Side-chain substitutions in a minibinder against a MIP18 family-like protein

A lone cysteine sits in a loop of the target, flanked by a leucine and a proline. The target is a MIP18 family-like domain-containing protein from the Parcubacteria group, and the binder is a helical miniprotein of 93 residues.

Target sequence: MKMKDDIIKALQSVDDPELGIDIYTLGLIYDVQVSEAGDVYVKMTHTTPLCPFGNEITKKVKEAIYQYTRPKSLKIEIVFDPPWKPPKKLREMLGV

Starting binder sequence: SEEHDAAYDSLSNEEVVEYFKAELALAEELAEEAGAGSPKALRFILRLLRMLFRKIRRFLRKRGPRASRRTRRQVRRIYRRARRLYRRVRRAQ

Here is the predicted structure of the unmutated complex.
Amino acid sequence: MKMKDDIIKALQSVDDPELGIDIYTLGLIYDVQVSEAGDVYVKMTHTTPLCPFGNEITKKVKEAIYQYTRPKSLKIEIVFDPPWKPPKKLREMLGV
Amino acid sequence: SEEHDAAYDSLSNEEVVEYFKAELALAEELAEEAGAGSPKALRFILRLLRMLFRKIRRFLRKRGPRASRRTRRQVRRIYRRARRLYRRVRRAQ
């Protein structure tokens, strides 16, 4: 779906301010769903539940999605189950 | 930056200690997976650890005098563990 690709591009534009890597590559995005009507749902996490930048990251995610697309609605759910682990793509980028 | 560092001021001492533990655990996990032939991983791990040292030193300077003896001991233990890891990773470069 074309809108979902633009949402992924938006997520790739948002960096984790501690790690300096985009939140999509970091594996912080657990799910992205887009309805035919343009309702967008994003399930995401943080590297730790105690990350003090969680609100700021969420704000930047909202801004990026609205900049890249025209969603009818946007819901972002922050979850910590399962706990975040460095994903395979991140490990490959670092050579581990 | 001042804005970046101030973000931690809203956390309780217990929350800050758990945050430091989580950052160290990430560095330890990556170091366990990295070998001497992974220079990008080693540089990234060292960067994480230098950031952790900065945060711990800031915590001890700003909040340490009012923190409990137990809290200061926990933070110093995390710092020592992080320094040991830093030395190991640097030797692997």

All structures here are predicted, and every effect on binding is a computed judgment of the modelled interface, not a measurement.

At the start, the binder's first helix lies against target Glu18, Pro52 and Phe53. Its second helix runs past target Leu50, Trp84 and Arg91, and its third meets target Glu18, Leu19, Ile21 and Leu94. Each trial makes one substitution in the baseline, the best design so far, and is compared with it.

Trial 1 makes the substitution Tyr19→Val in the binder's second helix, and the design ranks higher. Tyrosine rests against target Thr48 and Leu50, whereas valine touches only Leu50. Nearby, binder His4 loses its hydrogen bond and packing with target Glu18, and binder Tyr8 now packs there. A compact hydrophobic side chain may fit more easily beside the cysteine-bearing loop than a large ring does. Val19 joins the baseline.

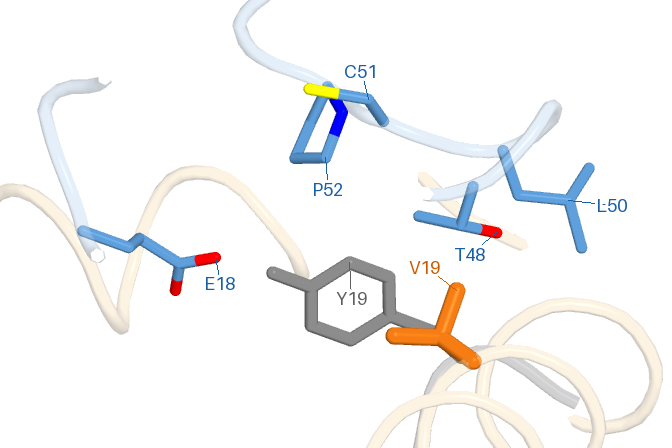
Tyr19→Val, with the old side chain in gray, the new one in orange, and target Glu18, Thr48, Leu50, Cys51 and Pro52 in blue. Only one of the repeated predictions is pictured each time, with dashes for its possible hydrogen bonds; a bond that most other predictions lack is treated as absent in the text.

In trial 2, Phe44→Val in the third helix is predicted to weaken binding greatly. The baseline's phenylalanine ring lies against target Ile21 and Leu94, linking hydrophobic residues that are far apart in sequence. With valine, the binder cannot be placed reliably on the target. Valine is probably too short to span this patch, and Phe44 stays.

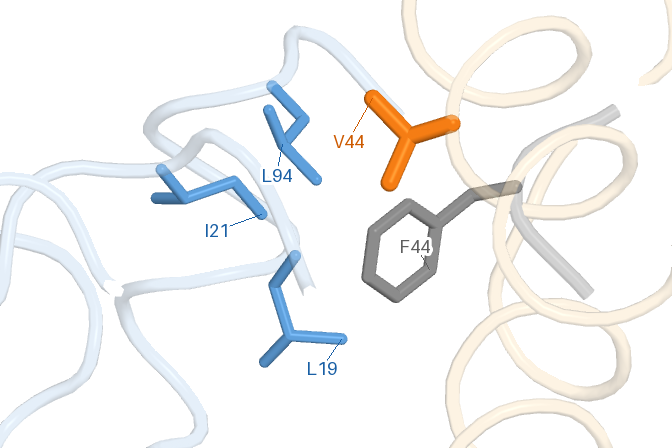
Phe44→Val beside target Leu19, Ile21 and Leu94.

Trial 3, Ala41→Trp near the start of the third helix, ranks lower. Alanine touches target Leu94, and their backbones share a hydrogen bond. Tryptophan preserves these interactions and also reaches target Pro86, Arg91 and Val96, while distant binder Tyr8 stops packing against target Glu18. The added contacts do not explain the decline, although the rigid indole may nudge the rest of the binder out of place. Ala41 is retained.

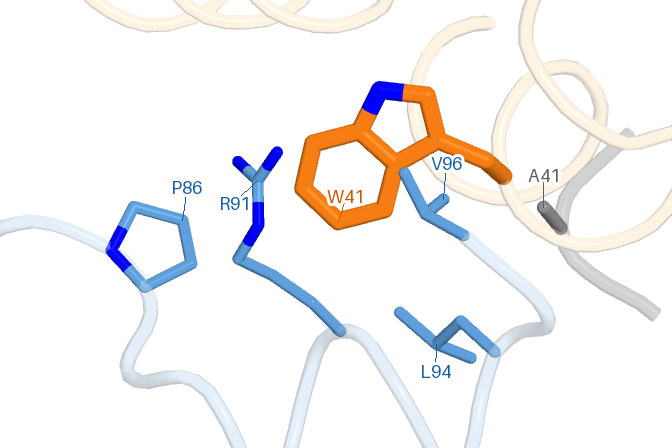
Ala41→Trp among target Pro86, Arg91, Leu94 and Val96.

With Ala7→Ile in the first helix, the design in trial 4 is predicted to bind more weakly. Both side chains lie against target Pro52 and Phe53, and binder Ala22 gains a contact with target Thr48, so the contacts offer no clear cause. Isoleucine branches close to the backbone and may sit awkwardly against those target rings. The baseline keeps alanine.

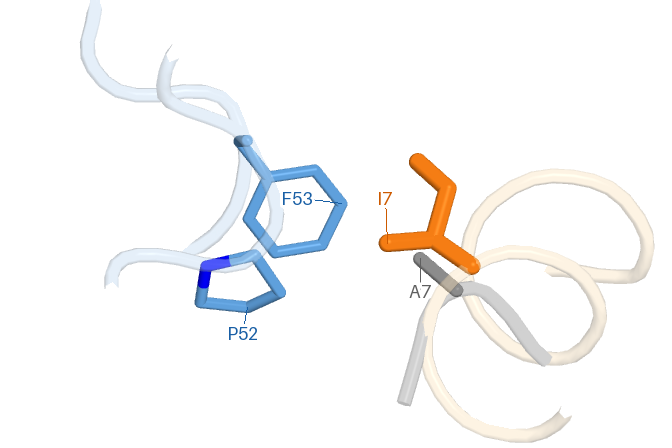
Ala7→Ile next to target Pro52 and Phe53.

Trial 5 tests Ala41→Met, which is predicted to be neutral. Methionine keeps the packing and backbone hydrogen bond with target Leu94 and extends to Arg91 and Val96. Its flexible chain may be easier to accommodate than tryptophan, but neither larger residue improves on alanine, which stays.

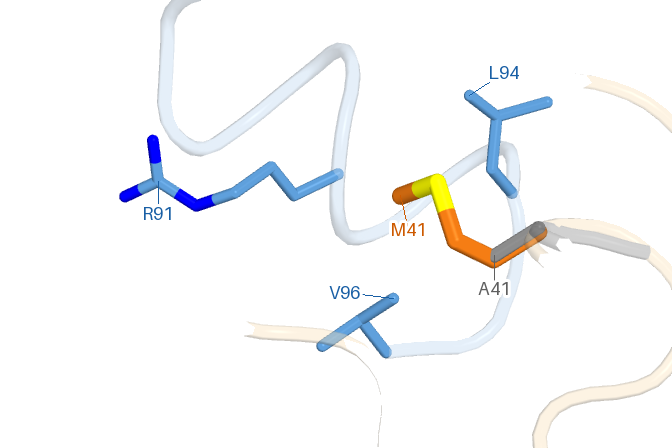
Ala41→Met with target Arg91, Leu94 and Val96.

In trial 6, Ala34→Met in the second helix leaves the ranking essentially unchanged. Alanine only grazes target Val96, while methionine settles against both Leu94 and Val96. Binder Ser38 gains a hydrogen bond to the backbone of target Leu94, but binder Ala41 loses its own. The gains and the loss may cancel, and the substitution is not kept.

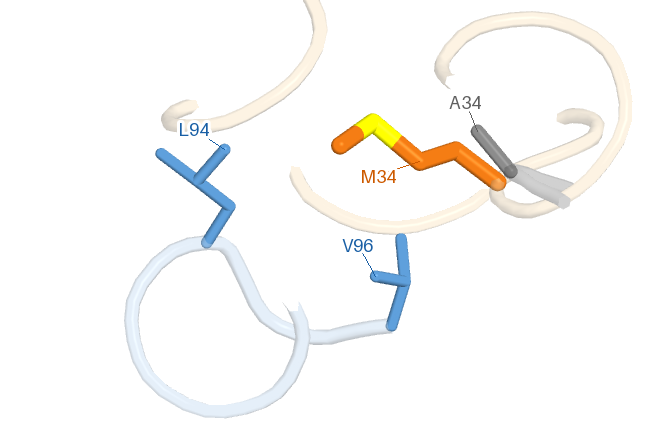
Ala34→Met near target Leu94 and Val96.

Trial 7 introduces Phe44→His, and the design ranks far lower. The packing of phenylalanine against target Ile21 and Leu94 gives way to a complex with no dependable predicted arrangement. Histidine offers a flat ring, but a smaller and more polar one. Taken with valine, this suggests that the patch needs both reach and hydrophobicity. Phe44 remains.

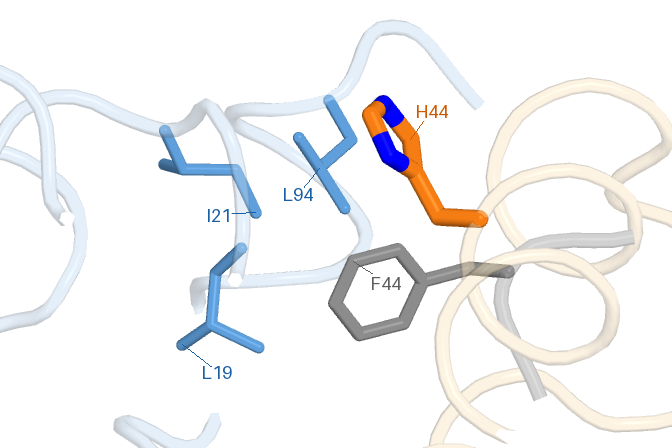
Phe44→His beside target Leu19, Ile21 and Leu94.

Leu48→Val, in the third helix, is predicted to make little difference to binding in trial 8. Either side chain makes only glancing contact with target Leu19, so shortening this one presumably gives up little in this arrangement. The baseline keeps leucine.

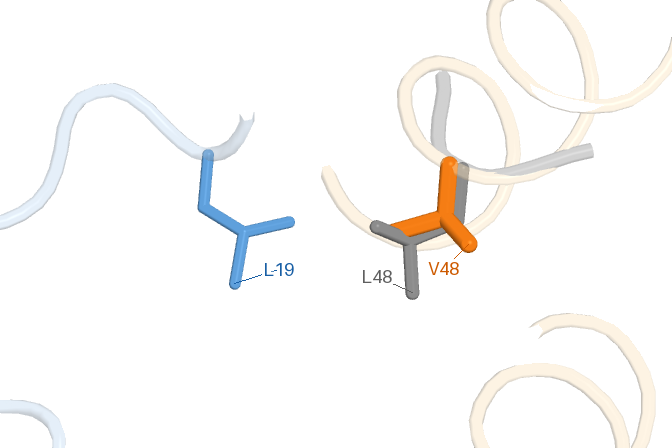
Leu48→Val near target Leu19.

Trial 9, Glu33→Asp in the second helix, ranks about level with the baseline. Aspartate is shorter by a methylene group, yet it maintains the salt bridge to target Arg91 and also touches Val96. A long, flexible arginine can probably adjust to either acid. The substitution is not adopted.

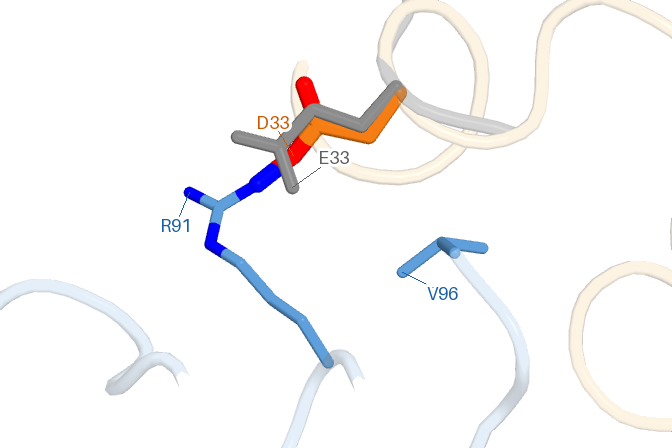
Glu33→Asp with target Arg91 and Val96.

At the same position, trial 10 makes Glu33→Ser, which is also predicted to be neutral. Serine gives up the salt bridge and scarcely reaches target Arg91. The ion pair therefore seems to contribute little, as is common where water competes for charged groups. Glu33 stays.

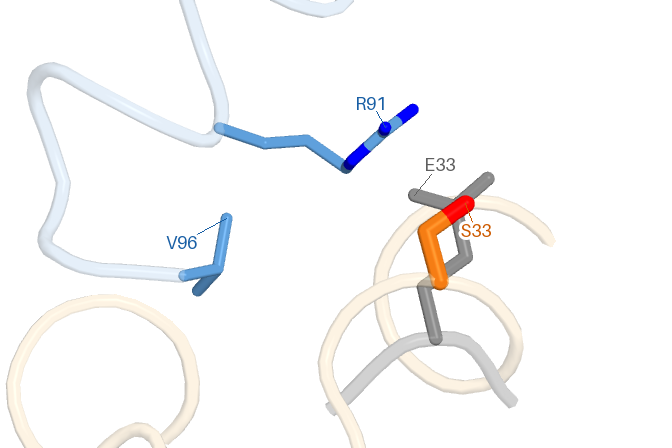
Glu33→Ser with target Arg91 and Val96.

Trial 11 makes Lys55→Glu in the third helix, and the design is predicted to bind much more tightly. Lysine forms a salt bridge with target Glu18. Glutamate instead lies against target Leu50, and the binder shifts on the target. Binder Val19 gains contact with target Pro49, binder Phe20 with target Leu50, and binder Phe44 with target Leu26. In the first helix, His4 leaves target Pro17 and Phe53, and Ala7 leaves target Pro52.

One reading is that the old salt bridge holds the binder in a less favorable position, and that reversing the charge frees it to find better hydrophobic packing. Glu55 is carried forward, along with the shifted arrangement.

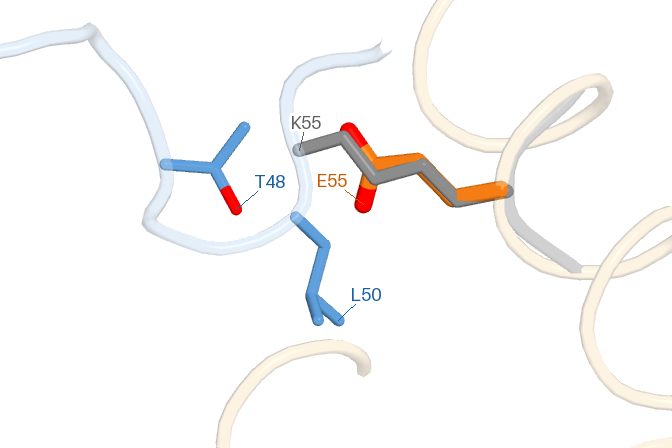
Lys55→Glu beside target Thr48 and Leu50, with the old binder superimposed on the new pose.

In trial 12, Glu23→Lys in the second helix is predicted to be strongly deleterious. Glutamate forms a hydrogen bond with target Thr48, which lysine trades for a salt bridge with target Glu18. The binder shifts again, separating its Val19, Phe20 and Leu26 from target Pro49, Leu50 and Pro86, respectively. As at position 55, a lysine paired with Glu18 appears to draw the binder away from better packing. Glu23 is retained.

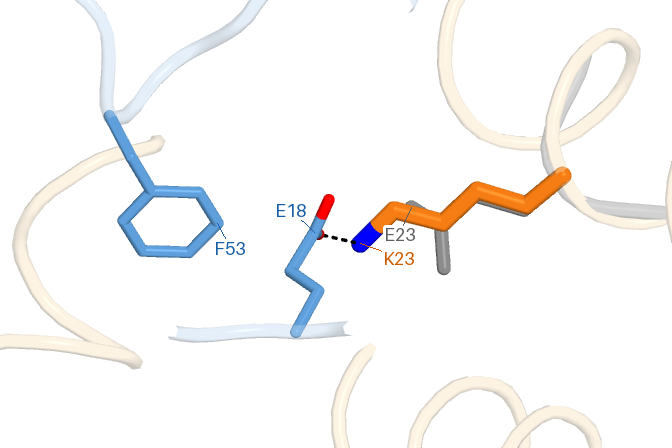
Glu23→Lys beside target Glu18 and Phe53, with the old binder superimposed on the new pose.

Trial 13 tests Phe44→Ile, which ranks far lower. In the current baseline, phenylalanine nestles among target Leu19, Ile21, Leu26, Leu90 and Leu94, whereas isoleucine reaches only Leu94. Since isoleucine is also strongly hydrophobic, the length and breadth of the phenyl ring probably matter as well. Phe44 is kept.

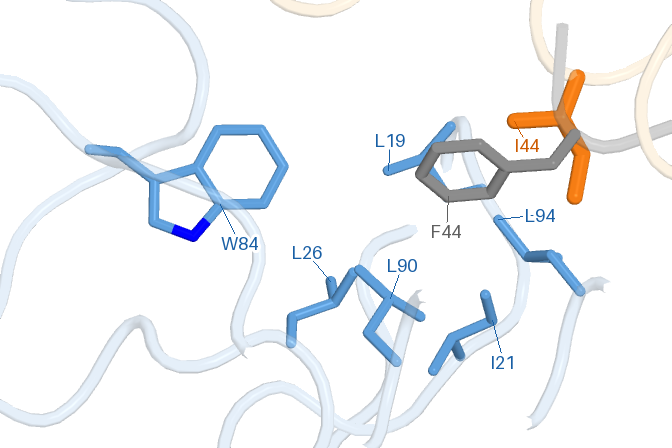
Phe44→Ile among target Leu19, Ile21, Leu26, Trp84, Leu90 and Leu94.

Ser38→Ala, in the loop between the second and third helices, is predicted to be beneficial in trial 14. Both residues merely brush target Leu94 and Gly95, so their direct contacts do not explain the gain. Elsewhere, binder Ala41 regains its backbone hydrogen bond with target Leu94, binder Ser1 forms a backbone hydrogen bond to target Asn55, and binder Glu55 meets target Thr48. Alanine may favor a loop shape that seats the helices better. Ala38 enters the baseline.

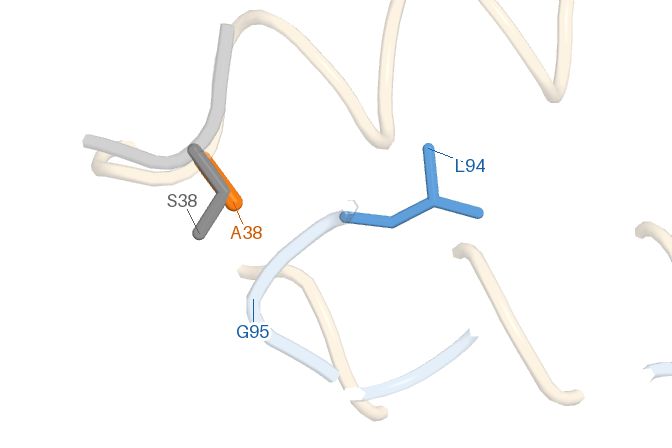
Ser38→Ala near target Leu94 and Gly95.

Trial 15, Ala7→Tyr, ranks about the same as the baseline. Alanine now faces target Phe80, a different setting from the one isoleucine meets in trial 4. Tyrosine keeps that contact and adds target Pro49, but binder Leu11 loses its own contact with Pro49. The ring seems to have room here while only replacing existing packing, and it is not adopted.

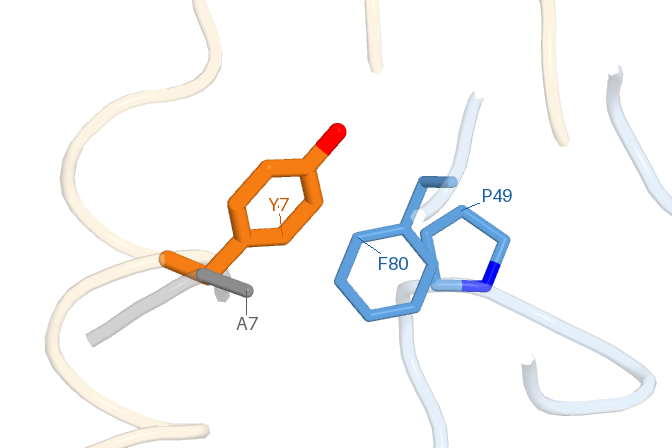
Ala7→Tyr with target Pro49 and Phe80.

In trial 16, Glu55→Ser is predicted to weaken binding. Like glutamate, serine lies against target Thr48 and Leu50, and it adds hydrogen bonds to Thr48 and the Leu50 backbone. Among other rearrangements, however, binder His4 loses its packing and hydrogen bond with target Cys51, and binder Val19 parts from target Leu50. The short side chain may gain its local bonds at the expense of the wider fit around this loop. Glu55 stays.

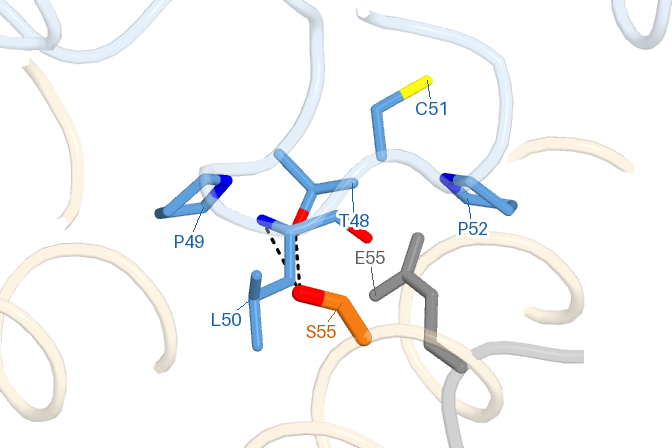
Glu55→Ser beside target Thr48, Pro49, Leu50, Cys51 and Pro52.

Trial 17 makes Glu3→Gln in the first helix, with no appreciable change in predicted binding. Glutamate hardly meets target Ile76 and Ile78, whereas glutamine rests on Ile78 and forms a hydrogen bond to its backbone. At the edge of the interface, such a bond may simply replace one to water. The substitution is not kept.

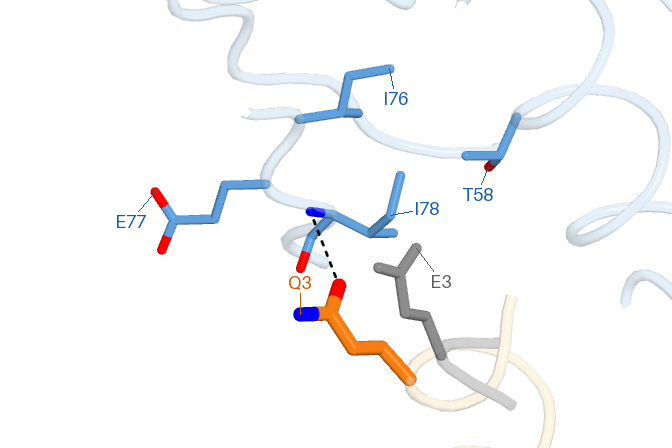
Glu3→Gln near target Thr58, Ile76, Glu77 and Ile78.

The best design overall is that of trial 14, which carries Tyr19→Val, Ser38→Ala and Lys55→Glu. It ranks far higher than the starting design, and its interface is predicted with confidence.

Final binder sequence: SEEHDAAYDSLSNEEVVEVFKAELALAEELAEEAGAGAPKALRFILRLLRMLFREIRRFLRKRGPRASRRTRRQVRRIYRRARRLYRRVRRAQ

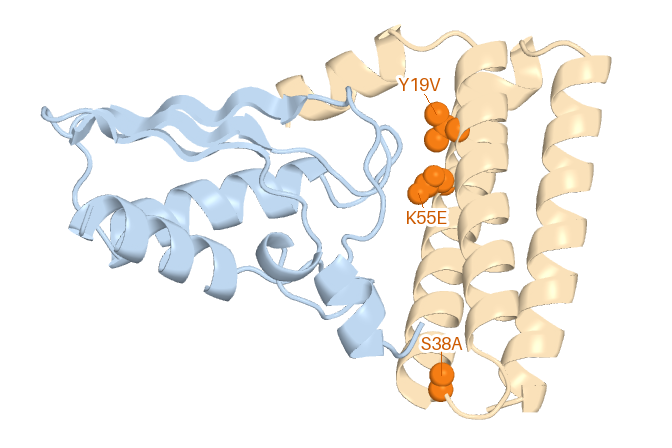
The final complex, with the target in pale blue, the binder in pale orange, and the substituted side chains Val19, Ala38 and Glu55 as orange spheres.

Against this target, the predictions favor a binder that covers two hydrophobic areas together. The patch formed by target Leu19, Ile21, Leu26 and Leu94 calls for a large nonpolar ring at binder position 44, where valine, isoleucine and histidine all fall far short of phenylalanine. The cysteine-bearing loop, especially target Pro49 and Leu50, is best met by a compact valine at binder position 19, supported by Phe20. Glutamates are favored at binder positions 23 and 55, both beside target Thr48, and alanines suit positions 38 and 41, where the binder passes close to target Leu94.

The predictions argue against lysine at binder position 23 or 55, where pairing with target Glu18 accompanies a much lower ranking. This caution depends on position, since binder Arg50 and Arg54 pair with the same glutamate in the best design. Serine at position 55 is also disfavored, as are tryptophan at 41 and isoleucine at 7 in the earlier arrangement. Binder positions 3, 33, 34 and 48 tolerate the substitutions tried without benefiting from them. Extra contacts alone are a poor guide, and the predictions favor side chains that let the whole binder settle onto both the loop and the patch.